An isoleucine next to the end of the target chain stood out at this site, ringed by aromatic side chains of the starting nanobody. The target was a surface antigen domain-containing protein from Hyphomicrobiales. All structures and outcomes here came from computation, with no experimental test.

Target sequence: MTGRLTGGLVGDRSKSRAASETVSAAAAALYAAWQVDDLGRQLDDGDRRLAAEADFVALETGGAGIARDWHNPATGRHGQVTPGPAYAVNQYTCRDFVDAVVVDSRRETRRSTACRQPDGSWRPIS

Starting nanobody: DVQLQESGGGLVQAGGSLRLSCAASGSILSFGFLGWWRQAPGKEREFVARIIRGRPARLADSVKGRFTISIDSAENTLALQMNRLKPEDTAVYYCFAMNNGMYWGQGTQVTVSS

Predicted complex (target, then binder):
Amino acid sequence: MTGRLTGGLVGDRSKSRAASETVSAAAAALYAAWQVDDLGRQLDDGDRRLAAEADFVALETGGAGIARDWHNPATGRHGQVTPGPAYAVNQYTCRDFVDAVVVDSRRETRRSTACRQPDGSWRPIS
Amino acid sequence: DVQLQESGGGLVQAGGSLRLSCAASGSILSFGFLGWWRQAPGKEREFVARIIRGRPARLADSVKGRFTISIDSAENTLALQMNRLKPEDTAVYYCFAMNNGMYWGQGTQVTVSS
Repeated sequence: MTGRLTGGLVGDRSKSRAASETVSAAAAALYAAWQVDDLGRQLDDGDRRLAAEADFVALETGGAGIARDWHNPATGRHGQVTPGPAYAVNQYTCRDFVDAVVVDSRRETRRSTACRQPDGSWRPIS
Repeated sequence: DVQLQESGGGLVQAGGSLRLSCAASGSILSFGFLGWWRQAPGKEREFVARIIRGRPARLADSVKGRFTISIDSAENTLALQMNRLKPEDTAVYYCFAMNNGMYWGQGTQVTVSS
């Protein structure tokens, strides 16, 4: 999955949410974690999907300390994810990361860890 | 496969101490990532402490200065020393270990009474 998103993105720009759904399969475990998280419960499903996609991109391609934003125009909610340095655990690559979400004008944060799986997805611990 | 068994939980008064242990079915030193999480009633499971091979231990801010995580080579266990316990530390504590897979223990209850 790419930040430029598929060299094969041909004639389907109107499906940016469909492209998000393709990345959603790769971000499924991250999305599931948002659904049970106390901060994630303050969000709707669209917010959680966007946040999980941002988490995946940040973990997969983001530089340590470089924030990636997400914004849900339907709800006006937004947040950012900042990945930490990658480190090895046996054959896994793991990263800590911080999610921040603005809810009711308050900035809430969560610190998490995820590890890259052999299938290319990232699985959070917790 | 890998089985993790926590022990050492119980009821303790605020200000007291407990030591949790986590035994693995194989060598505890075979895991590159070892840690403790906890879950209080009605809350999500939260990080407490971890050891990653070759890196300094990390503890959650809420327990720094009170808890210590260590590997006990003689007993082949991961340990969590919990001092100056508070009622907010009441939770089920879970051992986590990772090598080729991710494994969780069944949990041990810690209850801190005021």

Numbering runs sequentially along each chain. Substitutions were made in the binder, always on the baseline, meaning the best design so far.

## Variant 1

Isoleucine in place of Met98, in CDR3, was predicted to benefit binding relative to the starting design. It kept methionine's packing against target Val89 and Tyr92 but no longer reached Cys115. Binder Ser30 and Gly32 gained backbone hydrogen bonds to target Asn90, so the shorter, branched side chain may have let CDR1 settle closer. This became the baseline.

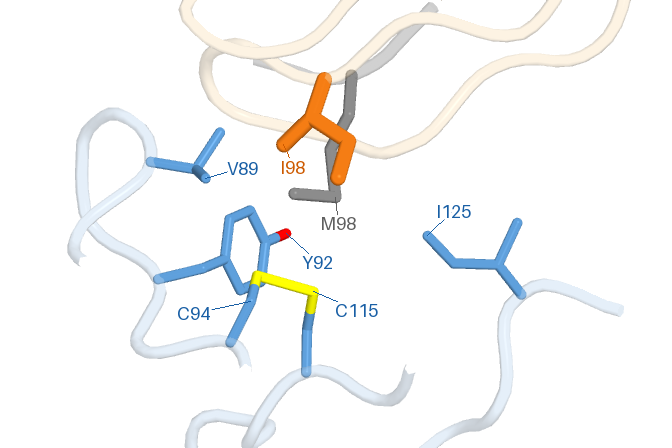
Isoleucine (orange) in place of Met98 (gray), with target residues including Val89, Tyr92 and Cys115 in blue. These views use one predicted model apiece and draw its polar contacts as dashes; the text counts only contacts that most of the models share.

## Variant 2

Glutamate in place of Gly32, with leucine in place of Asn99, yielded a binder expected to grip far less firmly than the baseline. No reliable pose emerged. Gly32 had made a backbone hydrogen bond to target Asn90, while Asn99 only grazed the target. Crowding at position 32 was plausible but unproven.

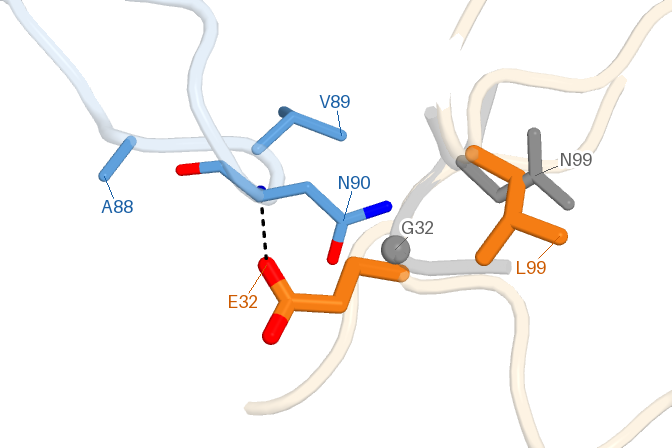
Glutamate in place of Gly32 and leucine in place of Asn99, near target Ala88, Val89 and Asn90.

## Variant 3

With asparagine in place of Arg55 and isoleucine in place of Ala57, both in CDR2, the modelled interaction gained strength over the baseline. Position 55 gave up most of its packing on target Tyr87, and neither residue at 57 made lasting contact. Binder Met102 picked up target Arg123, but the contacts offered no clear explanation. Both substitutions were carried forward.

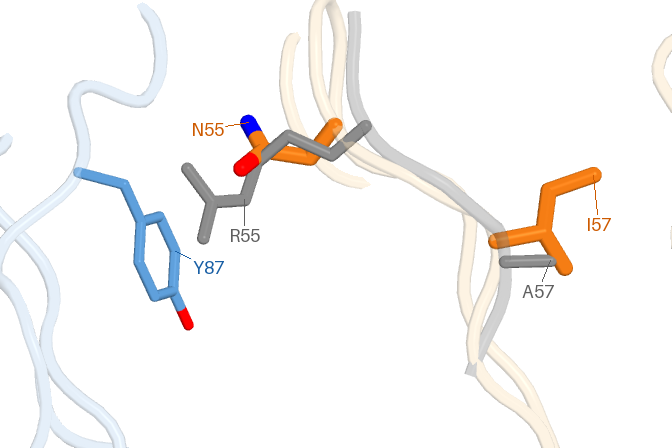
Asparagine in place of Arg55 and isoleucine in place of Ala57, with target Tyr87.

## Variant 4

Valine in place of Phe96, with glycine in place of Asn100, was predicted to be highly detrimental, leaving no dependable pose. Binder Phe96 had packed against target Ile125, and Asn100 had formed a backbone hydrogen bond to target Tyr92. Lost hydrophobic cover or a floppier CDR3 could have been responsible. The baseline stayed.

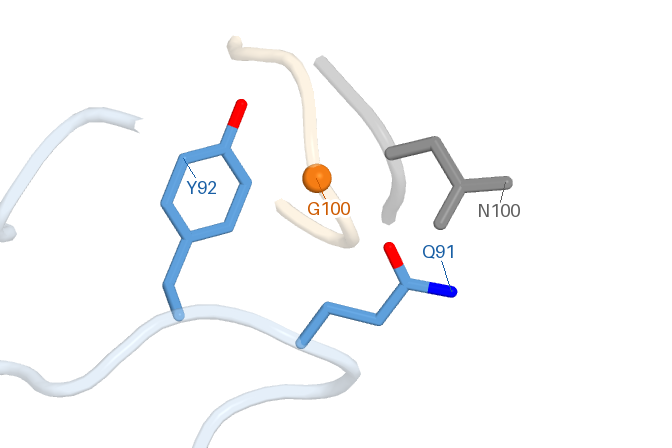
Glycine in place of Asn100, overlaid on the earlier pose, beside target Gln91 and Tyr92.

## Variant 5

Phenylalanine in place of Ile52, with methionine in place of Ile98, gave a much looser computed grip and no trustworthy pose. The isoleucines had packed against target Tyr87 and against Val89 and Tyr92, respectively. Since the starting design accommodated methionine, the bulky ring was the likelier problem. Neither was kept.

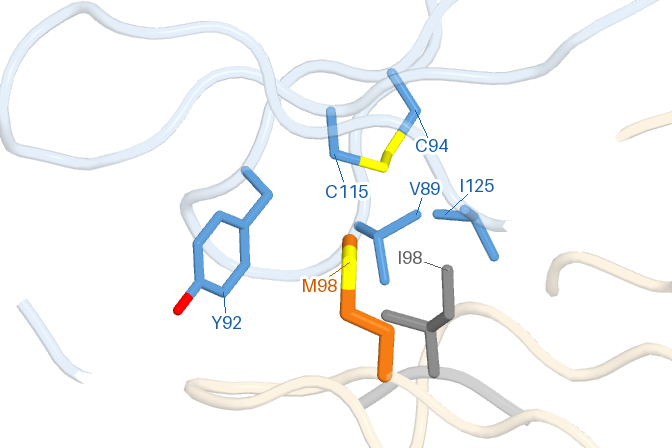
Methionine in place of Ile98, near target Val89, Tyr92 and Cys115.

## Variant 6

With valine in place of Ile52 and leucine in place of Asn99, the predicted interaction grew stronger than the baseline's. Valine still packed against target Tyr87, and leucine, like asparagine, only brushed the target. Binder Gly101 gained a backbone hydrogen bond to target Tyr92, and Met102 shifted from Tyr92 to Ile125, suggesting a better-seated CDR3. Neither substitution could be credited alone, and both joined the baseline. Leucine's acceptance here pointed to glutamate as the trouble in variant 2.

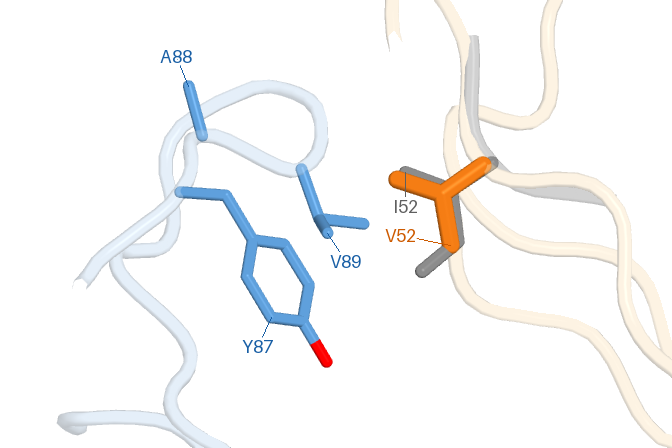
Valine in place of Ile52, beside target Tyr87, Ala88 and Val89.

## Variant 7

Alanine in place of Gly32, with leucine in place of Phe96, was expected to harm binding severely. Leucine still met target Ile125. Alanine touched target Val89, but the backbone hydrogen bonds from binder positions 30 and 32 to target Asn90 disappeared. Even a methyl group may have displaced CDR1, though leucine could have contributed. The pair was dropped.

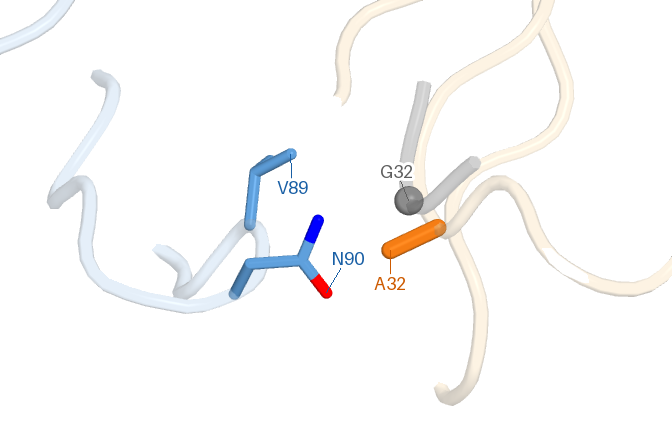
Alanine in place of Gly32, near target Val89 and Asn90.

## Variant 8

Tyrosine in place of Arg58 yielded a binder predicted to grip about as firmly as the baseline, which was retained. Arginine had formed a salt bridge with target Asp96 while lying against the like-charged Arg111. Tyrosine gave up that bridge but packed against and hydrogen-bonded to Arg111, apparently an even trade.

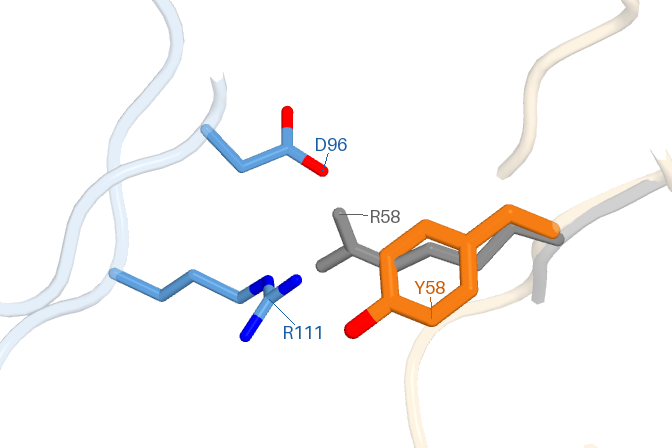
Tyrosine in place of Arg58, with target Asp96 and Arg111.

## Variant 9

With glutamine in place of Ser30 and arginine in place of Gly101, the modelled interaction lost strength. The original residues had made backbone hydrogen bonds to target Asn90 and Tyr92, respectively, and their replacements hardly met these partners. Larger side chains may have disturbed the close approach of either loop. The baseline stood.

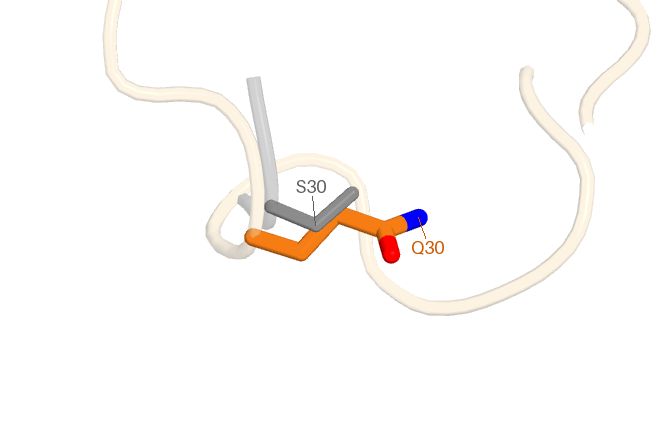
Glutamine in place of Ser30, with no target residue near enough to be drawn.

## Variant 10

Serine in place of Phe33, in CDR1, was predicted to be very damaging, and no credible pose remained. The ring had spanned target Val89 and Ile125. A small polar side chain presumably could not cover this hydrophobic patch, and phenylalanine stayed.

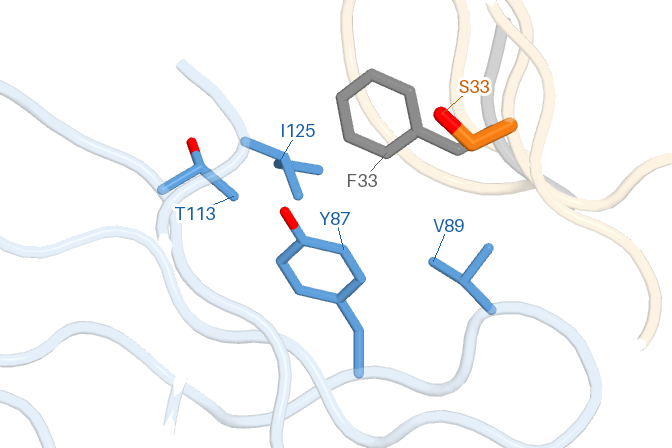
Serine in place of Phe33, near target Tyr87, Val89 and Ile125.

## Variant 11

Serine in place of Arg58 gave a computed grip roughly as firm as the baseline's. Serine made no persistent target contact, so arginine's attraction to target Asp96 seemed to add little overall, perhaps being offset by repulsion from target Arg111. The baseline was unchanged.

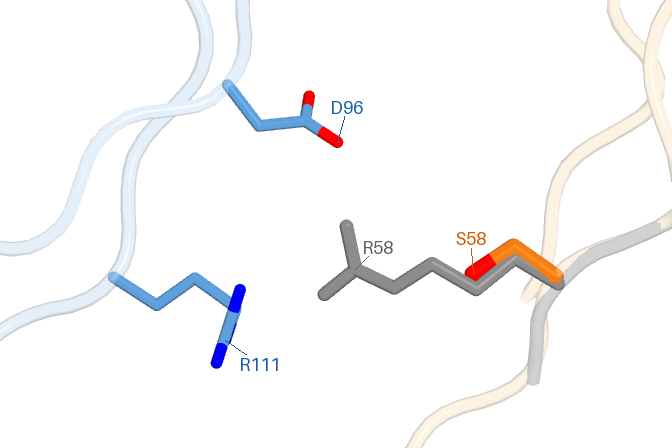
Serine in place of Arg58, with target Asp96 and Arg111.

## Variant 12

With alanine in place of Gly32 and leucine in place of Gly101, the predicted interaction weakened sharply. Alanine again touched target Val89 while CDR1 lost its hydrogen bonds to target Asn90, and position 101 lost its bond to target Tyr92. New backbone bonds from binder Leu99 and Asn100 to target Asn90 and Gln91 evidently did not compensate. Both glycines were retained.

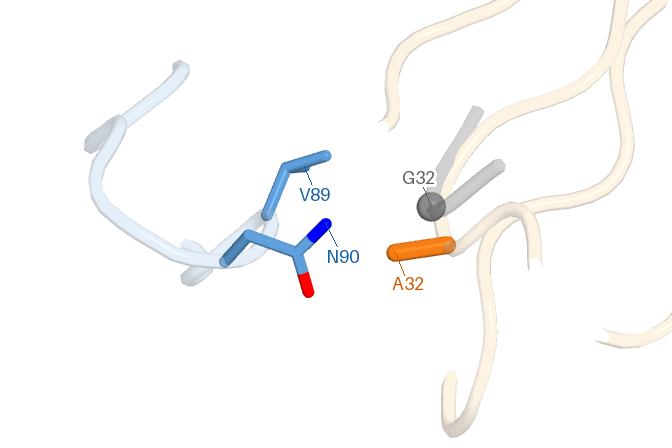
Alanine in place of Gly32, beside target Val89 and Asn90.

## Variant 13

Lysine in place of Arg58, with tyrosine in place of Phe96, was expected to be detrimental to binding. Lysine preserved the salt bridge to target Asp96, and tyrosine still packed on target Ile125. However, binder Gly101 lost its bond to target Tyr92, and Met102 left Ile125. Given the tolerance of position 58, tyrosine's added hydroxyl was the likelier cause. Neither was adopted.

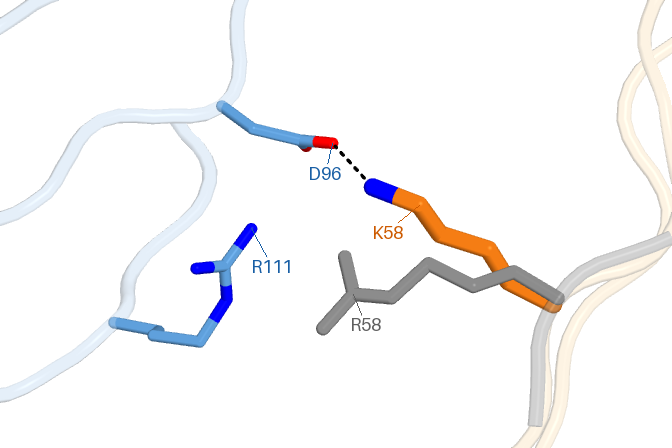
Lysine in place of Arg58, with target Asp96 and Arg111.

## Variant 14

Tyrosine in place of Arg50, with histidine in place of Arg58, yielded a far weaker modelled grip and no convincing pose. Both arginines had formed salt bridges with target Asp96, and Arg50 had also hydrogen-bonded to target Tyr87. The substitutions probably left that aspartate without a charged partner. The baseline remained.

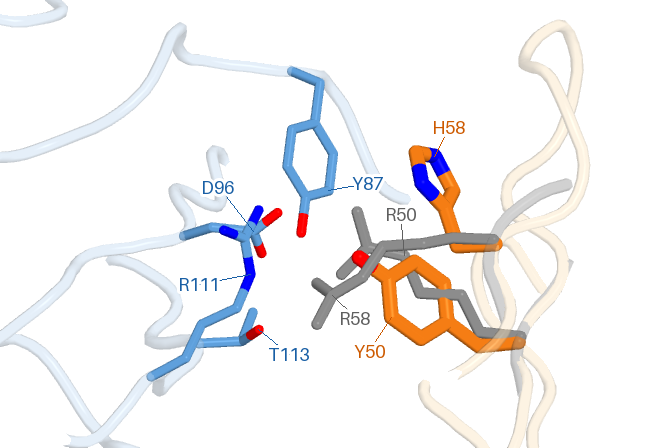
Tyrosine in place of Arg50 and histidine in place of Arg58, overlaid on the earlier pose, near target Tyr87, Asp96 and Arg111.

## Variant 15

With isoleucine in place of Asn55, the predicted interaction roughly kept the baseline's strength. Isoleucine packed against target Tyr87, which asparagine had only skimmed, but this extra contact seemed to matter little. Asparagine stayed.

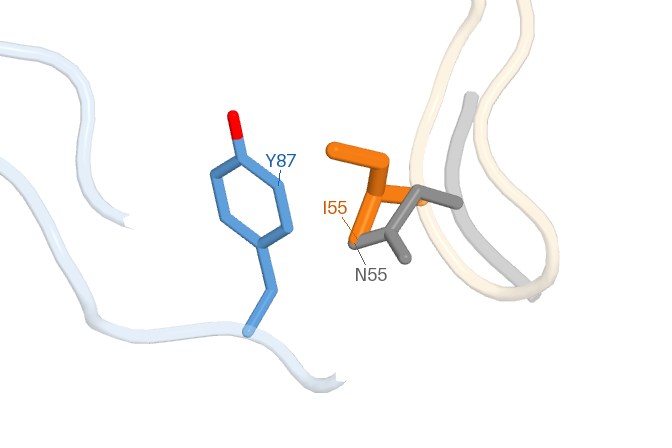
Isoleucine in place of Asn55, beside target Tyr87.

## Variant 16

Isoleucine in place of Arg50 was predicted to be strongly detrimental, with no reliable pose. Its hydrocarbon side chain could supply neither the salt bridge to target Asp96 nor the hydrogen bond to target Tyr87. Binder Arg58, still present, apparently could not stand in. Arg50 was kept.

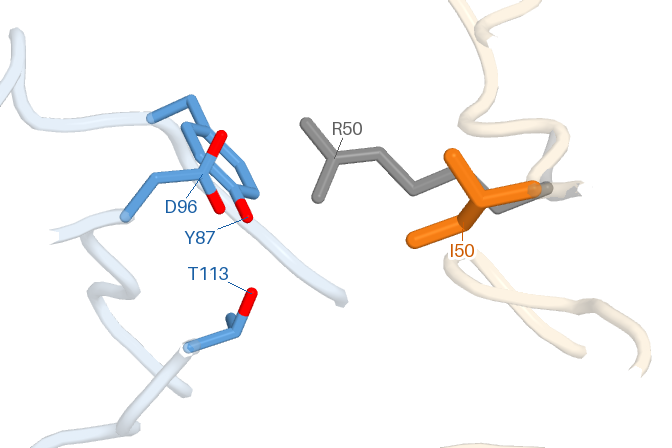
Isoleucine in place of Arg50, overlaid on the earlier pose, near target Tyr87, Asp96 and Thr113.

## The final design

Variant 6 was the best overall, carrying Val52, Asn55, Ile57, Ile98 and Leu99. It had a confidently modelled interface and was predicted to bind far better than the start.

Final sequence: DVQLQESGGGLVQAGGSLRLSCAASGSILSFGFLGWWRQAPGKEREFVARIVRGNPIRLADSVKGRFTISIDSAENTLALQMNRLKPEDTAVYYCFAILNGMYWGQGTQVTVSS

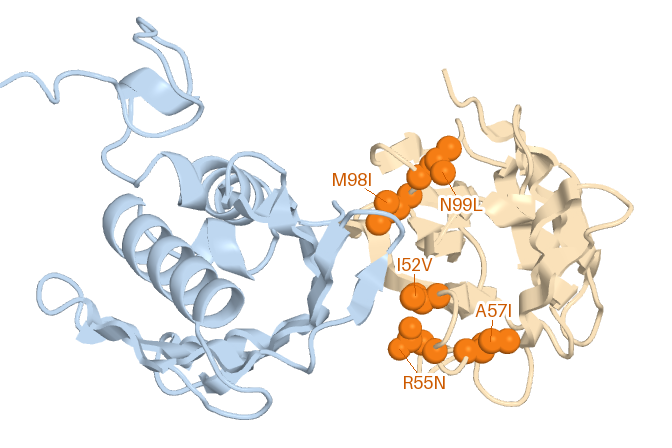
The final complex, with the target pale blue, the binder pale orange and side chains differing from the start as orange spheres.

## What the target wants

The predictions favored hydrophobic cover for target Val89, Tyr92 and Ile125, supplied by binder Phe33, Phe96 and Ile98, with Trp37, Met102 and Trp104 also surrounding Ile125. They favored arginine at binder position 50, engaging target Asp96 and Tyr87, and a modest aliphatic residue at 52. Positions 55 and 58 were permissive.

The better models also kept binder Ser30, Gly32, Asn100 and Gly101, with backbone hydrogen bonds to target Asn90 and Tyr92. The clearest substitutions to avoid were serine at 33 and isoleucine at 50. Enlarging either glycine or replacing binder Phe96 also fared poorly, although those changes were only tried in pairs.